Interviewer: The target is a polymerase/histidinol phosphatase N-terminal domain-containing protein from Clostridium.

Target sequence: MYTKGDFHIHTTKSDGDYTPTEIIMFAKESNVDTISITDHKTMSGVEEAIKAGEWLGVNVIPGIELSTRFNGKKVHILGYFTNEIYKDKDFISALRYAKKDNSKLLETLIGTYVDVRKDLEKNKITTQTGIDLLKYFGGSVVLAHPIRLKDGMLAPLLEMNFDGIEALYPENTVEQNELYKGIAREKGWFYTAGSDFHSDSKTHRHHGLIGQVYLNNYEIEKFIIKLKNNENTCLGQACINNQNPRQ

Starting minibinder: MELGFGEDPERTDIFVKTLKQRLKKNGFDLSFDETKELIEKNIDTLEKLGEKNDTAYDVYKLFVKELVKELQ

Folding the sequences together gives this model.
């Protein structure tokens, strides 16, 4: 029996065409039994996805995608959790302040632990701030779709404290998938697979379909173990601030 | 495929909410209660679609189509 996981999916909670519940139905139809919804700048769809997943037999790993800047250029990062941090009021506020360009409020909320920096021209948090924000709340952080990075950006980003890389992506060749998996192995990172699904319409041809790329059973188990380990070993500093979330 | 509408309050709630959003995208802005009543009025259709289709998505997609036709 094969287990398939797709960990990069958008819903109507950001710029996808389908509700979290409809995504669960798509996953089930596609024989994808483990997913993350990773909406831009919000986890507001995660609870619905989890409930629909319990109903329809799909495992849901809480996720989010953040748009950041590194040397003035766009870098997307993914955050993954195994707890209910998406219900935490401080986390929700931090995401809102990052989204709304409220860096002073963000500094007030997390600035004791996170050096809040922004690319002022693009009005976006820096990639380092995005990583630190997600880790502060106990998340594991993944470099999204490296094939989309501008020339020369991959090497310096690989020196940052990511936990993983999205190695399987619809636009990748087989050789590129293997290259990024090799990078993960060399760094001691985990890797993910994500379709970056937004819609099944032809106008979204540069995004994949749910399950077009996937992690197998063994890869999903490693992924989940790494998420849990990061939450447990994310130091007593940032990760304990929300009263030991239950898992 | 049987969706089990009405058997579990939590399942009923999420089904009504997602259907409400889908109907709004089709031009029909119903309340939660109006959407729930519409489903209840059409429960025999939902059950029949469940008997003839193997996946939740196929049942749901066809049910949306039937409800849109009724609302027109």
């Amino acid at each position: 029996m094969y287990t398939k996981g797709d960990f990069h999916i958008h819903t109507t909670k950001s710029d996808g065409d389908y509700t979290p519940t409809e995504i669960i139905m798509f996953a089930k139809e596609s024989n994808v039994d483990t997913i993350s919804i990773t909406d831009h700048k919000t986890m507001s769809g995660v609870e619905e996805a989890i409930k629909a997943g319990e109903w329809l037999g799909v495992n849901v790993i809480p996720g989010i995608e953040l748009s950041t800047r590194f040397n003035g250029k766009k870098v997307h990062i993914l955050g993954y959790f195994t707890n209910e941090i998406y219900k935490d009021k401080d986390f929700i506020s931090a995401l809102r302040y990052a989204k709304k360009d409220n860096s002073k409020l963000l500094e007030t909320l997390i600035g004791t632990y996170v050096d809040v920096r922004k690319d002022l021209e693009k009005n976006k948090i820096t990639t380092q701030t995005g990583i630190d924000l997600l880790k502060y709340f106990g998340g594991s952080v993944v470099l999204a779709h490296p094939i989309r990075l501008k020339d020369g950006m991959l090497a310096p980003l690989l020196e940052m404290n990511f936990d993983g890389i999205e190695a399987l992506y619809p636009e990748n060749t087989v050789e590129q998938n293997e290259l990024y998996k090799g990078i993960a192995r060399e760094k001691g990172w985990f890797y993910t697979a994500g379709s970056d699904f937004h819609s099944d319409s032809k106008t979204h041809r540069h995004h994949g379909l749910i399950g077009q790329v996937y992690l197998n059973n063994y890869e999903i188990e490693k992924f989940i173990i790494k998420l849990k380990n990061n939450e447990n070993t994310c130091l007593g500093q940032a990760c304990i601030n929300n009263q030991n979330p239950r898992q | 495929m049987e969706l089990g509408f009405g058997e579990d309050p939590e399942r009923t709630d999420i089904f009504v909410k997602t259907l409400k959003q889908r109907l709004k995208k089709n031009g029909f802005d119903l309340s939660f209660d109006e959407t729930k009543e519409l489903i209840e009025k059409n429960i025999d259709t939902l059950e029949k679609l469940g008997e003839k289709n193997d996946t939740a998505y196929d049942v749901y997609k066809l049910f949306v189509k039937e409800l849109v036709k009724e609302l027109q």

All structures and binding effects here are computed predictions, not measurements.

How does the Q21N variant bind compared with the starting design?

Designer: Far more weakly, by prediction. Binder Gln21, in helix 1, rests against target Thr19. Asparagine keeps the amide but is one carbon shorter, so it may fit that surface poorly. No reliable binding arrangement emerges, and the start remains the parent sequence.

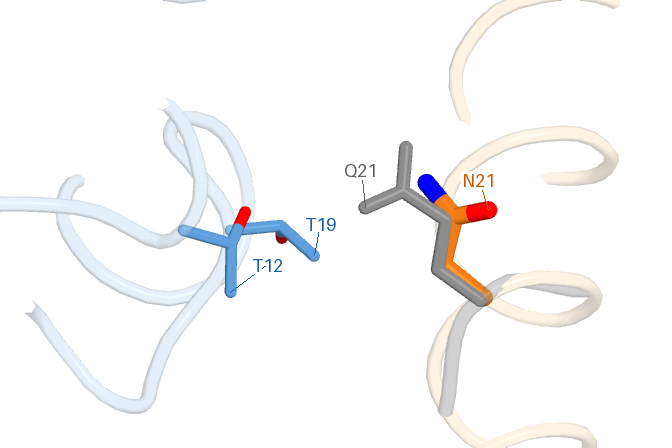
Q21N on the parent's pose, with the old side chain gray, the new one orange, and target Thr12 and Thr19 blue. Each close-up shows one of several predicted models, with close polar atoms joined by dashes; some don't hold up in repeat predictions, and the text doesn't count them.

Interviewer: Any binding penalty from T18H+Q21Y?

Designer: Yes, a large predicted penalty. Binder Thr18, also in helix 1, hydrogen-bonds to target Thr19 and touches both it and target Thr21. Two rings may crowd this patch, but the variant cannot be placed with confidence, and neither replacement can be blamed alone.

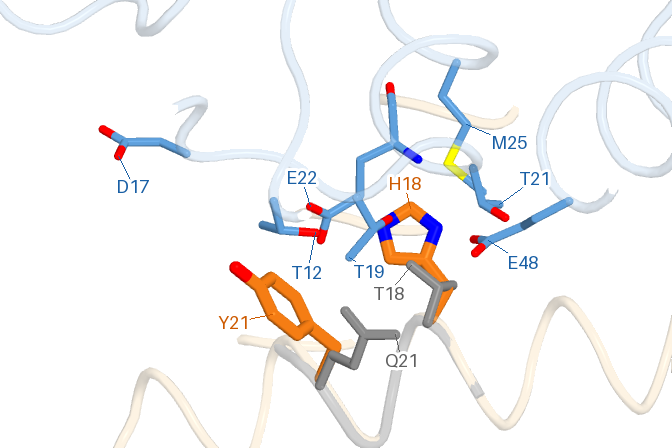
T18H+Q21Y near target Thr19, Thr21 and Glu22.

Interviewer: Does I14E+F15M+K25I+A56G bind more tightly or more loosely?

Designer: Far more loosely in the prediction, with no dependable pose. Binder Ile14 lies against target Lys51, Ala52 and Trp55, and binder Phe15 shares that tryptophan. Binder Lys25 only grazes the target, while Ala56, in helix 3, meets target Leu56. Burying a charge at position 14 could be costly, though all four replacements are suspects.

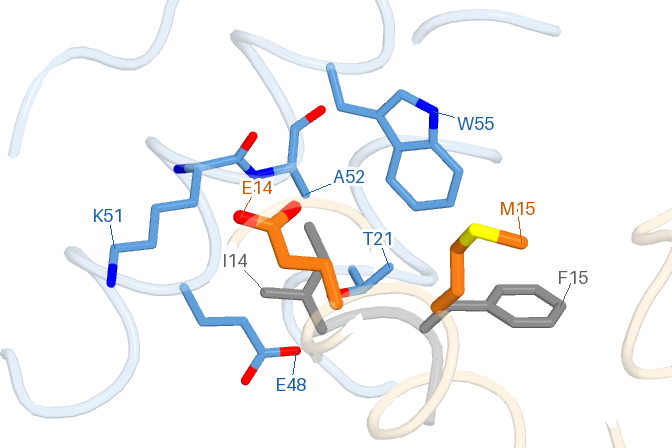
I14E+F15M beside target Lys51, Ala52 and Trp55.

Interviewer: What's the verdict on R11Y+F15I+A56P+D58L?

Designer: Unfavorable: much weaker predicted binding. Binder Arg11 and Phe15 both lean on target Trp55, and proline alters the residue facing target Leu56. Removing binder Asp58 should ease repulsion from target Glu29, but any benefit seems outweighed. The new contacts are too uncertain to describe.

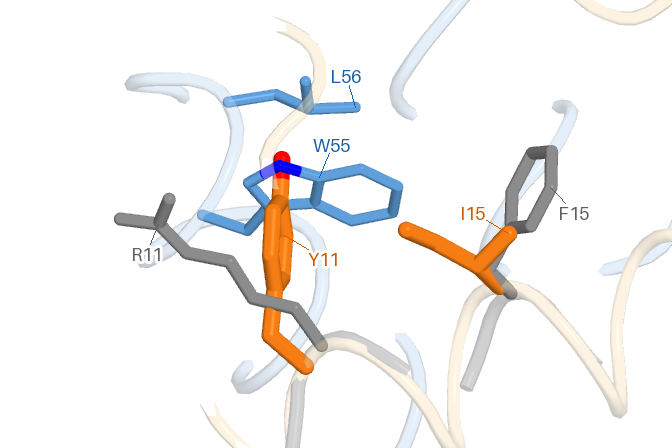
R11Y+F15I with target Trp55 and Leu56.

Interviewer: Is binding worse or better with R11S+F15T?

Designer: Far worse, as modelled, and the binder finds no convincing position. Small polar side chains probably cannot cover the broad ring of target Trp55 as arginine and phenylalanine do.

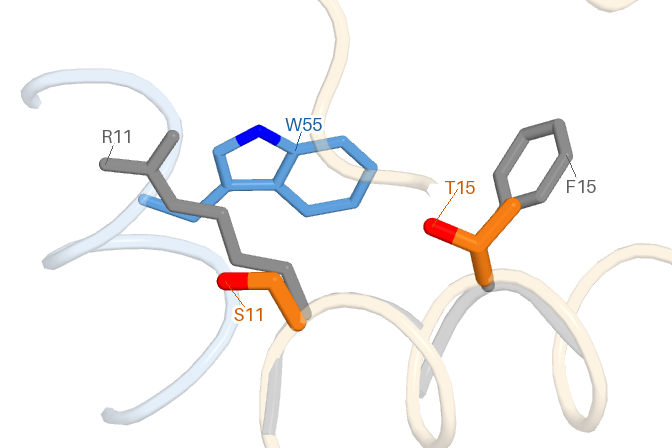
R11S+F15T beside target Trp55.

Interviewer: How does R11Y alone compare with the parent sequence?

Designer: It is predicted to bind more weakly. The tyrosine leaves target Trp55 for Met25, Glu29 and Leu56, hydrogen-bonding to Glu29. Binder Thr18 also loses its packing against target Thr19. Apparently the new contacts don't repay those losses.

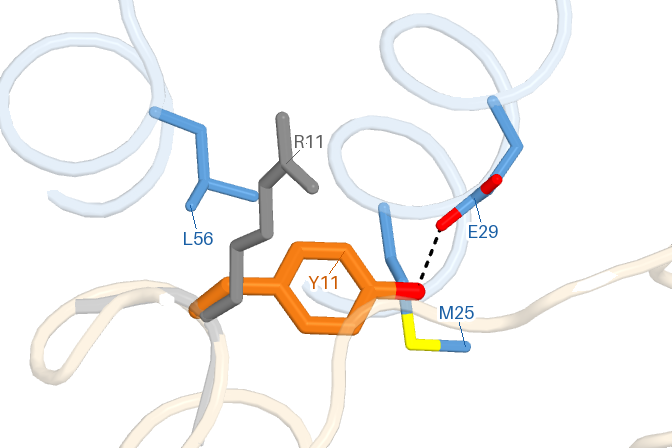
R11Y with target Met25, Glu29 and Leu56.

Interviewer: Any penalty from L3S+R11Y+I14V+L23F?

Designer: Yes, a computed penalty, and the binder shifts. Its loop residue Leu3 touches target Trp55, whereas serine makes no lasting contact. Tyr11 again moves off that ring, and Val14 reaches target Trp55 and Leu56 but gives up Lys51 and Ala52. Binder Glu10 loses its salt bridge to target Lys51, while position 23 stays off the interface. Fresh packing elsewhere along helix 1 seems insufficient to compensate.

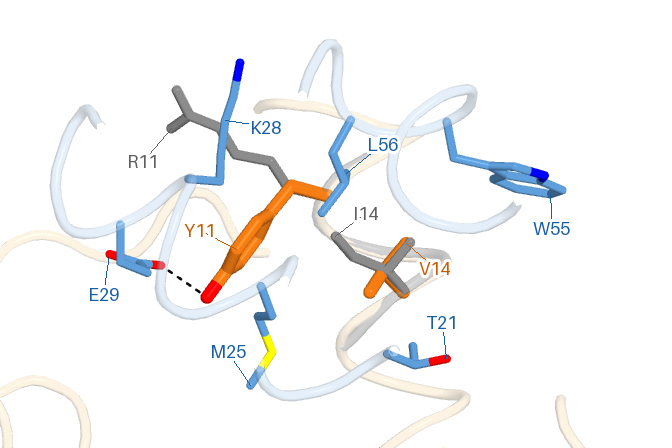
I14V+R11Y near target Met25, Glu29, Trp55 and Leu56.

Interviewer: Is binding tighter or looser with F15W+T18I+Y57V+Y60I?

Designer: Much looser, the prediction says. In helix 3, binder Tyr57 covers target Met25, Phe26 and Glu29, while binder Tyr60 touches target Met25 and hydrogen-bonds to Glu22. The isoleucines remove two hydrogen-bonding hydroxyls, and position 15 grows beside target Trp55. Without a trustworthy pose, the cause stays open.

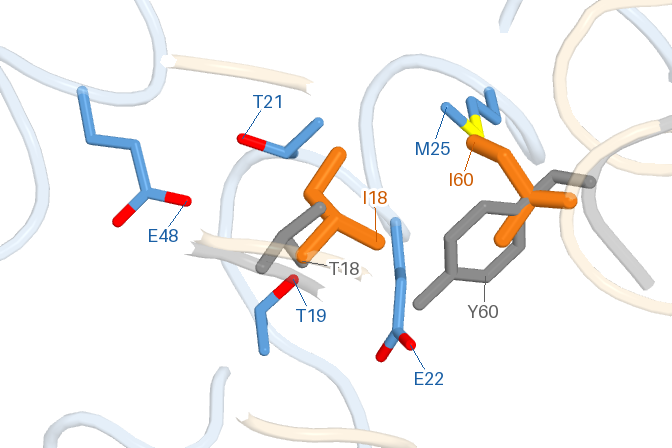
T18I+Y60I near target Thr19, Glu22 and Met25.

Interviewer: What's the verdict on L3I+R11V+Y57W+Y60M?

Designer: Unfavorable: far weaker expected binding, with no settled placement. Two partners of target Trp55 change, position 57 gets bulkier, and methionine cannot reproduce binder Tyr60's hydrogen bond to target Glu22. Any of these might contribute.

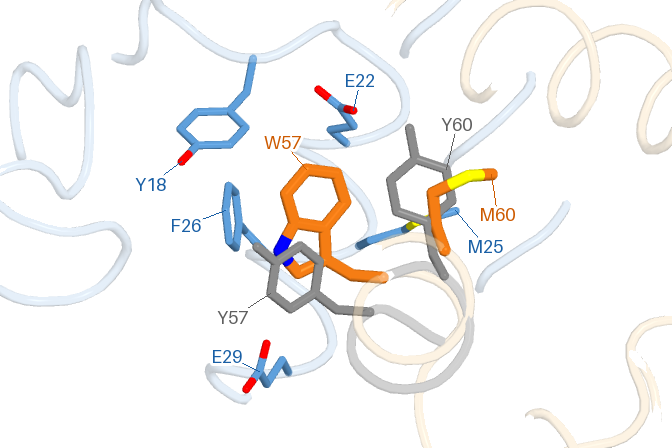
Y57W+Y60M with target Glu22, Met25, Phe26 and Glu29.

Interviewer: Worse or better with I14T+R22Y?

Designer: Predicted to be far worse, and the geometry is unresolved. Binder Arg22, in helix 1, forms a salt bridge with target Glu22, hydrogen-bonds to the backbone of target Asp17 and lies against target Tyr18. Tyrosine lacks its charge, and threonine at 14 offers less nonpolar surface, so both ends of the helix's contact may suffer.

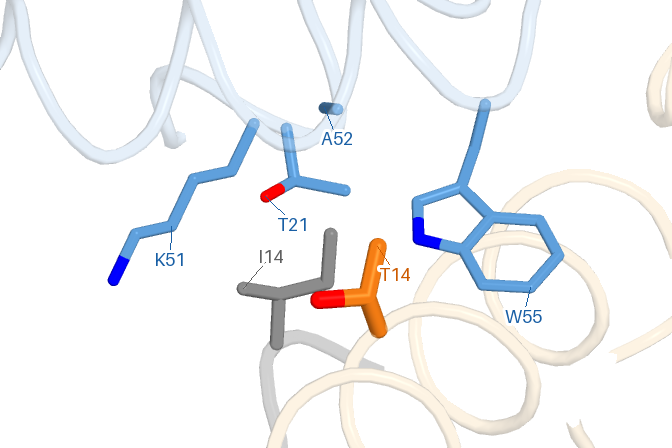
I14T beside target Lys51, Ala52 and Trp55.

Interviewer: How does Q21T+K61R bind compared with the parent sequence?

Designer: More tightly, by prediction, so it replaces the start as the parent sequence. The threonine touches target Thr19 as glutamine does, and neither lysine nor arginine at 61, in helix 3, holds a steady target contact here. The contacts don't explain the gain.

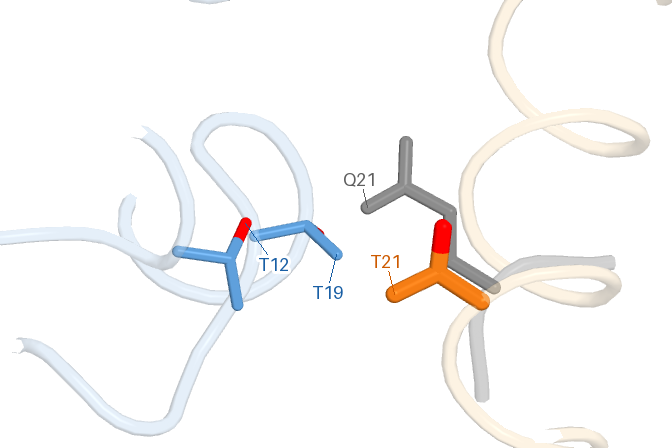
Q21T near target Thr12 and Thr19.

Interviewer: Any penalty from R11K?

Designer: Yes, a large one in the model. Lysine still touches target Trp55, but binder Thr18 loses its hydrogen bond to target Thr19, and binder Thr55 parts from target Glu29, although binder Lys25 gains contact with target Asp17. Since charge is conserved, arginine's flat guanidinium group may be what seats the binder. Arg11 stays.

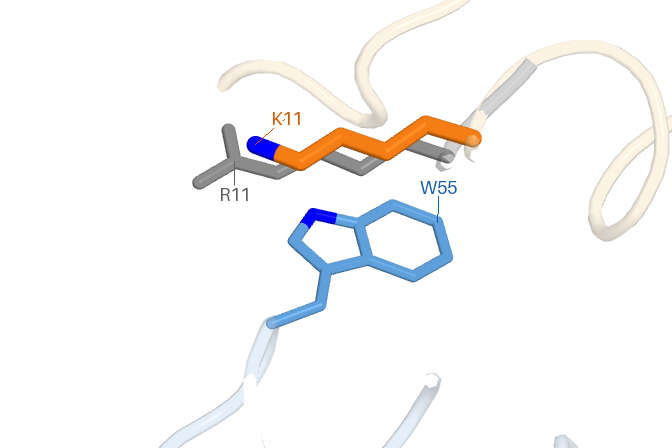
R11K beside target Trp55.

Interviewer: Does Y57L bind more tightly or more loosely?

Designer: More tightly, as computed, and it is carried forward. In the current parent sequence, Tyr57 touches target Met25 and Glu29. Leucine keeps both and recovers target Phe26, suggesting that a compact hydrophobic side chain fits this helix face better.

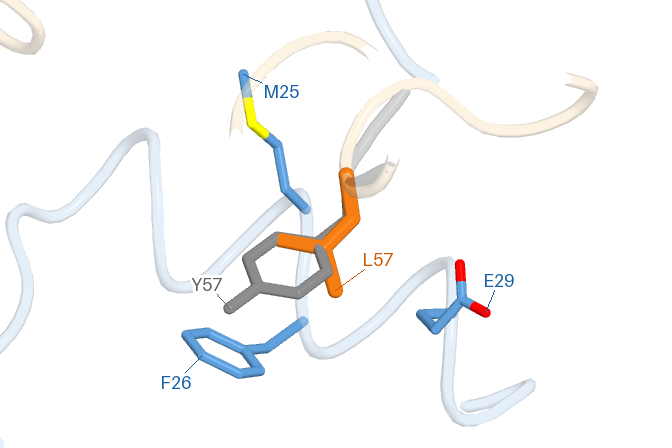
Y57L with target Met25, Phe26 and Glu29.

Interviewer: What's the verdict on I14L+T18A+L19V+D58A?

Designer: Favorable: stronger predicted binding, and all four join the parent sequence. Leu14 keeps isoleucine's partners and adds target Glu48. Ala18 gives up target Thr19, hydrogen bond included, but still touches target Thr21. Val19 stays off the interface. Ala58 removes a negative charge near target Glu29, and binder Arg61 gains a hydrogen bond to target Tyr18. Better packing and less repulsion are plausible reasons, but this round doesn't separate them.

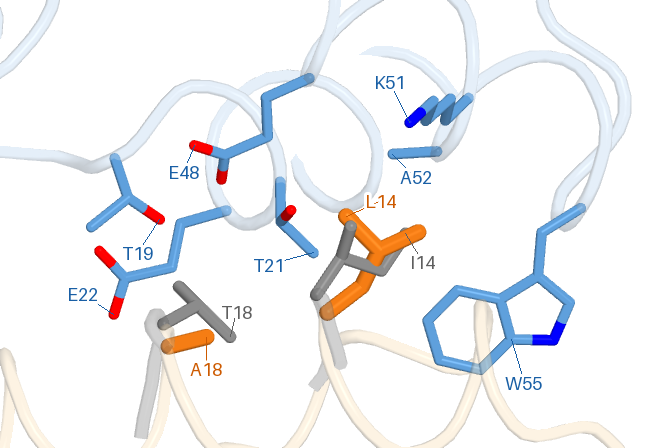
I14L+T18A near target Thr19, Thr21, Glu48 and Trp55.

Interviewer: Is binding worse or better with A18H?

Designer: Far worse in the prediction, with no credible pose, so Ala18 stays. Its methyl group sits against target Thr21, where an imidazole ring probably lacks room. That also fits the result for T18H+Q21Y.

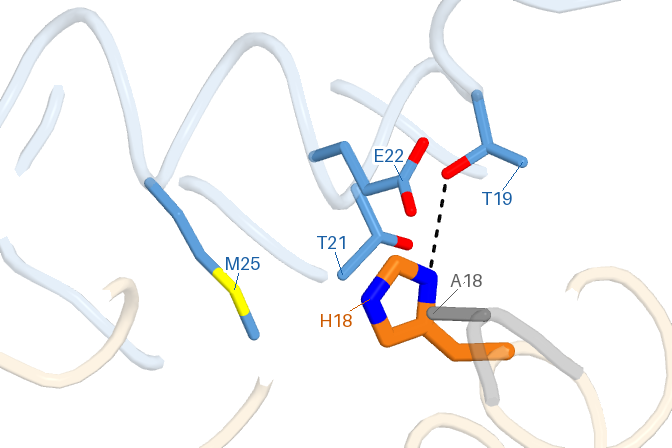
A18H near target Thr19, Thr21, Glu22 and Met25.

Interviewer: Which design comes out best overall?

Designer: The one carrying I14L+T18A+L19V+Q21T+Y57L+D58A+K61R. It is predicted to bind far better than the start, with a confidently modelled interface.

Its sequence: MELGFGEDPERTDLFVKAVKTRLKKNGFDLSFDETKELIEKNIDTLEKLGEKNDTALAVYRLFVKELVKELQ

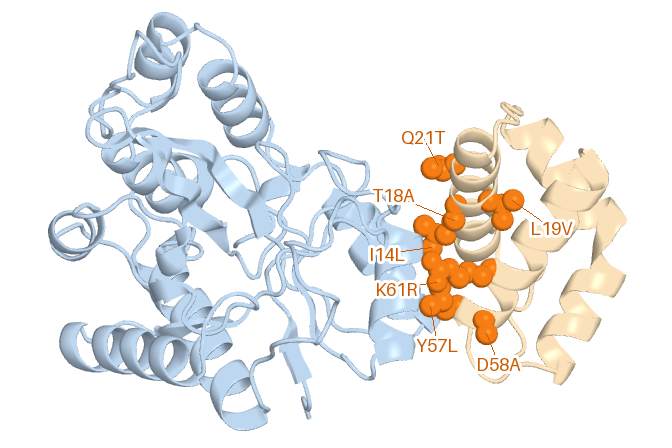
The whole final complex, with the target pale blue, the binder pale orange and side chains that differ from the start as orange spheres.

Interviewer: What does this target want from a binder?

Designer: The predictions favor surrounding target Trp55 with binder Leu3, Arg11, Leu14 and Phe15, while binder Glu10 pairs with target Lys51. Further along helix 1, they favor a small residue at 18, threonine at 21 against target Thr19, and arginine at 22 facing target Glu22.

In helix 3, they favor alanine at 56 against target Leu56, leucine at 57 on target Met25 and Phe26, and a neutral residue at 58. Binder Tyr60 hydrogen-bonds to target Glu22, and binder Arg61 reaches target Tyr18 and Phe26 and forms a salt bridge with target Asp200.

Single replacements argue against lysine or tyrosine at binder position 11, histidine at 18 and asparagine at 21, so even conservative swaps can be costly. Polar residues at 14 and the loss of Phe15, Arg22 or Tyr60 also look unfavorable, though those predictions come only from combined replacements.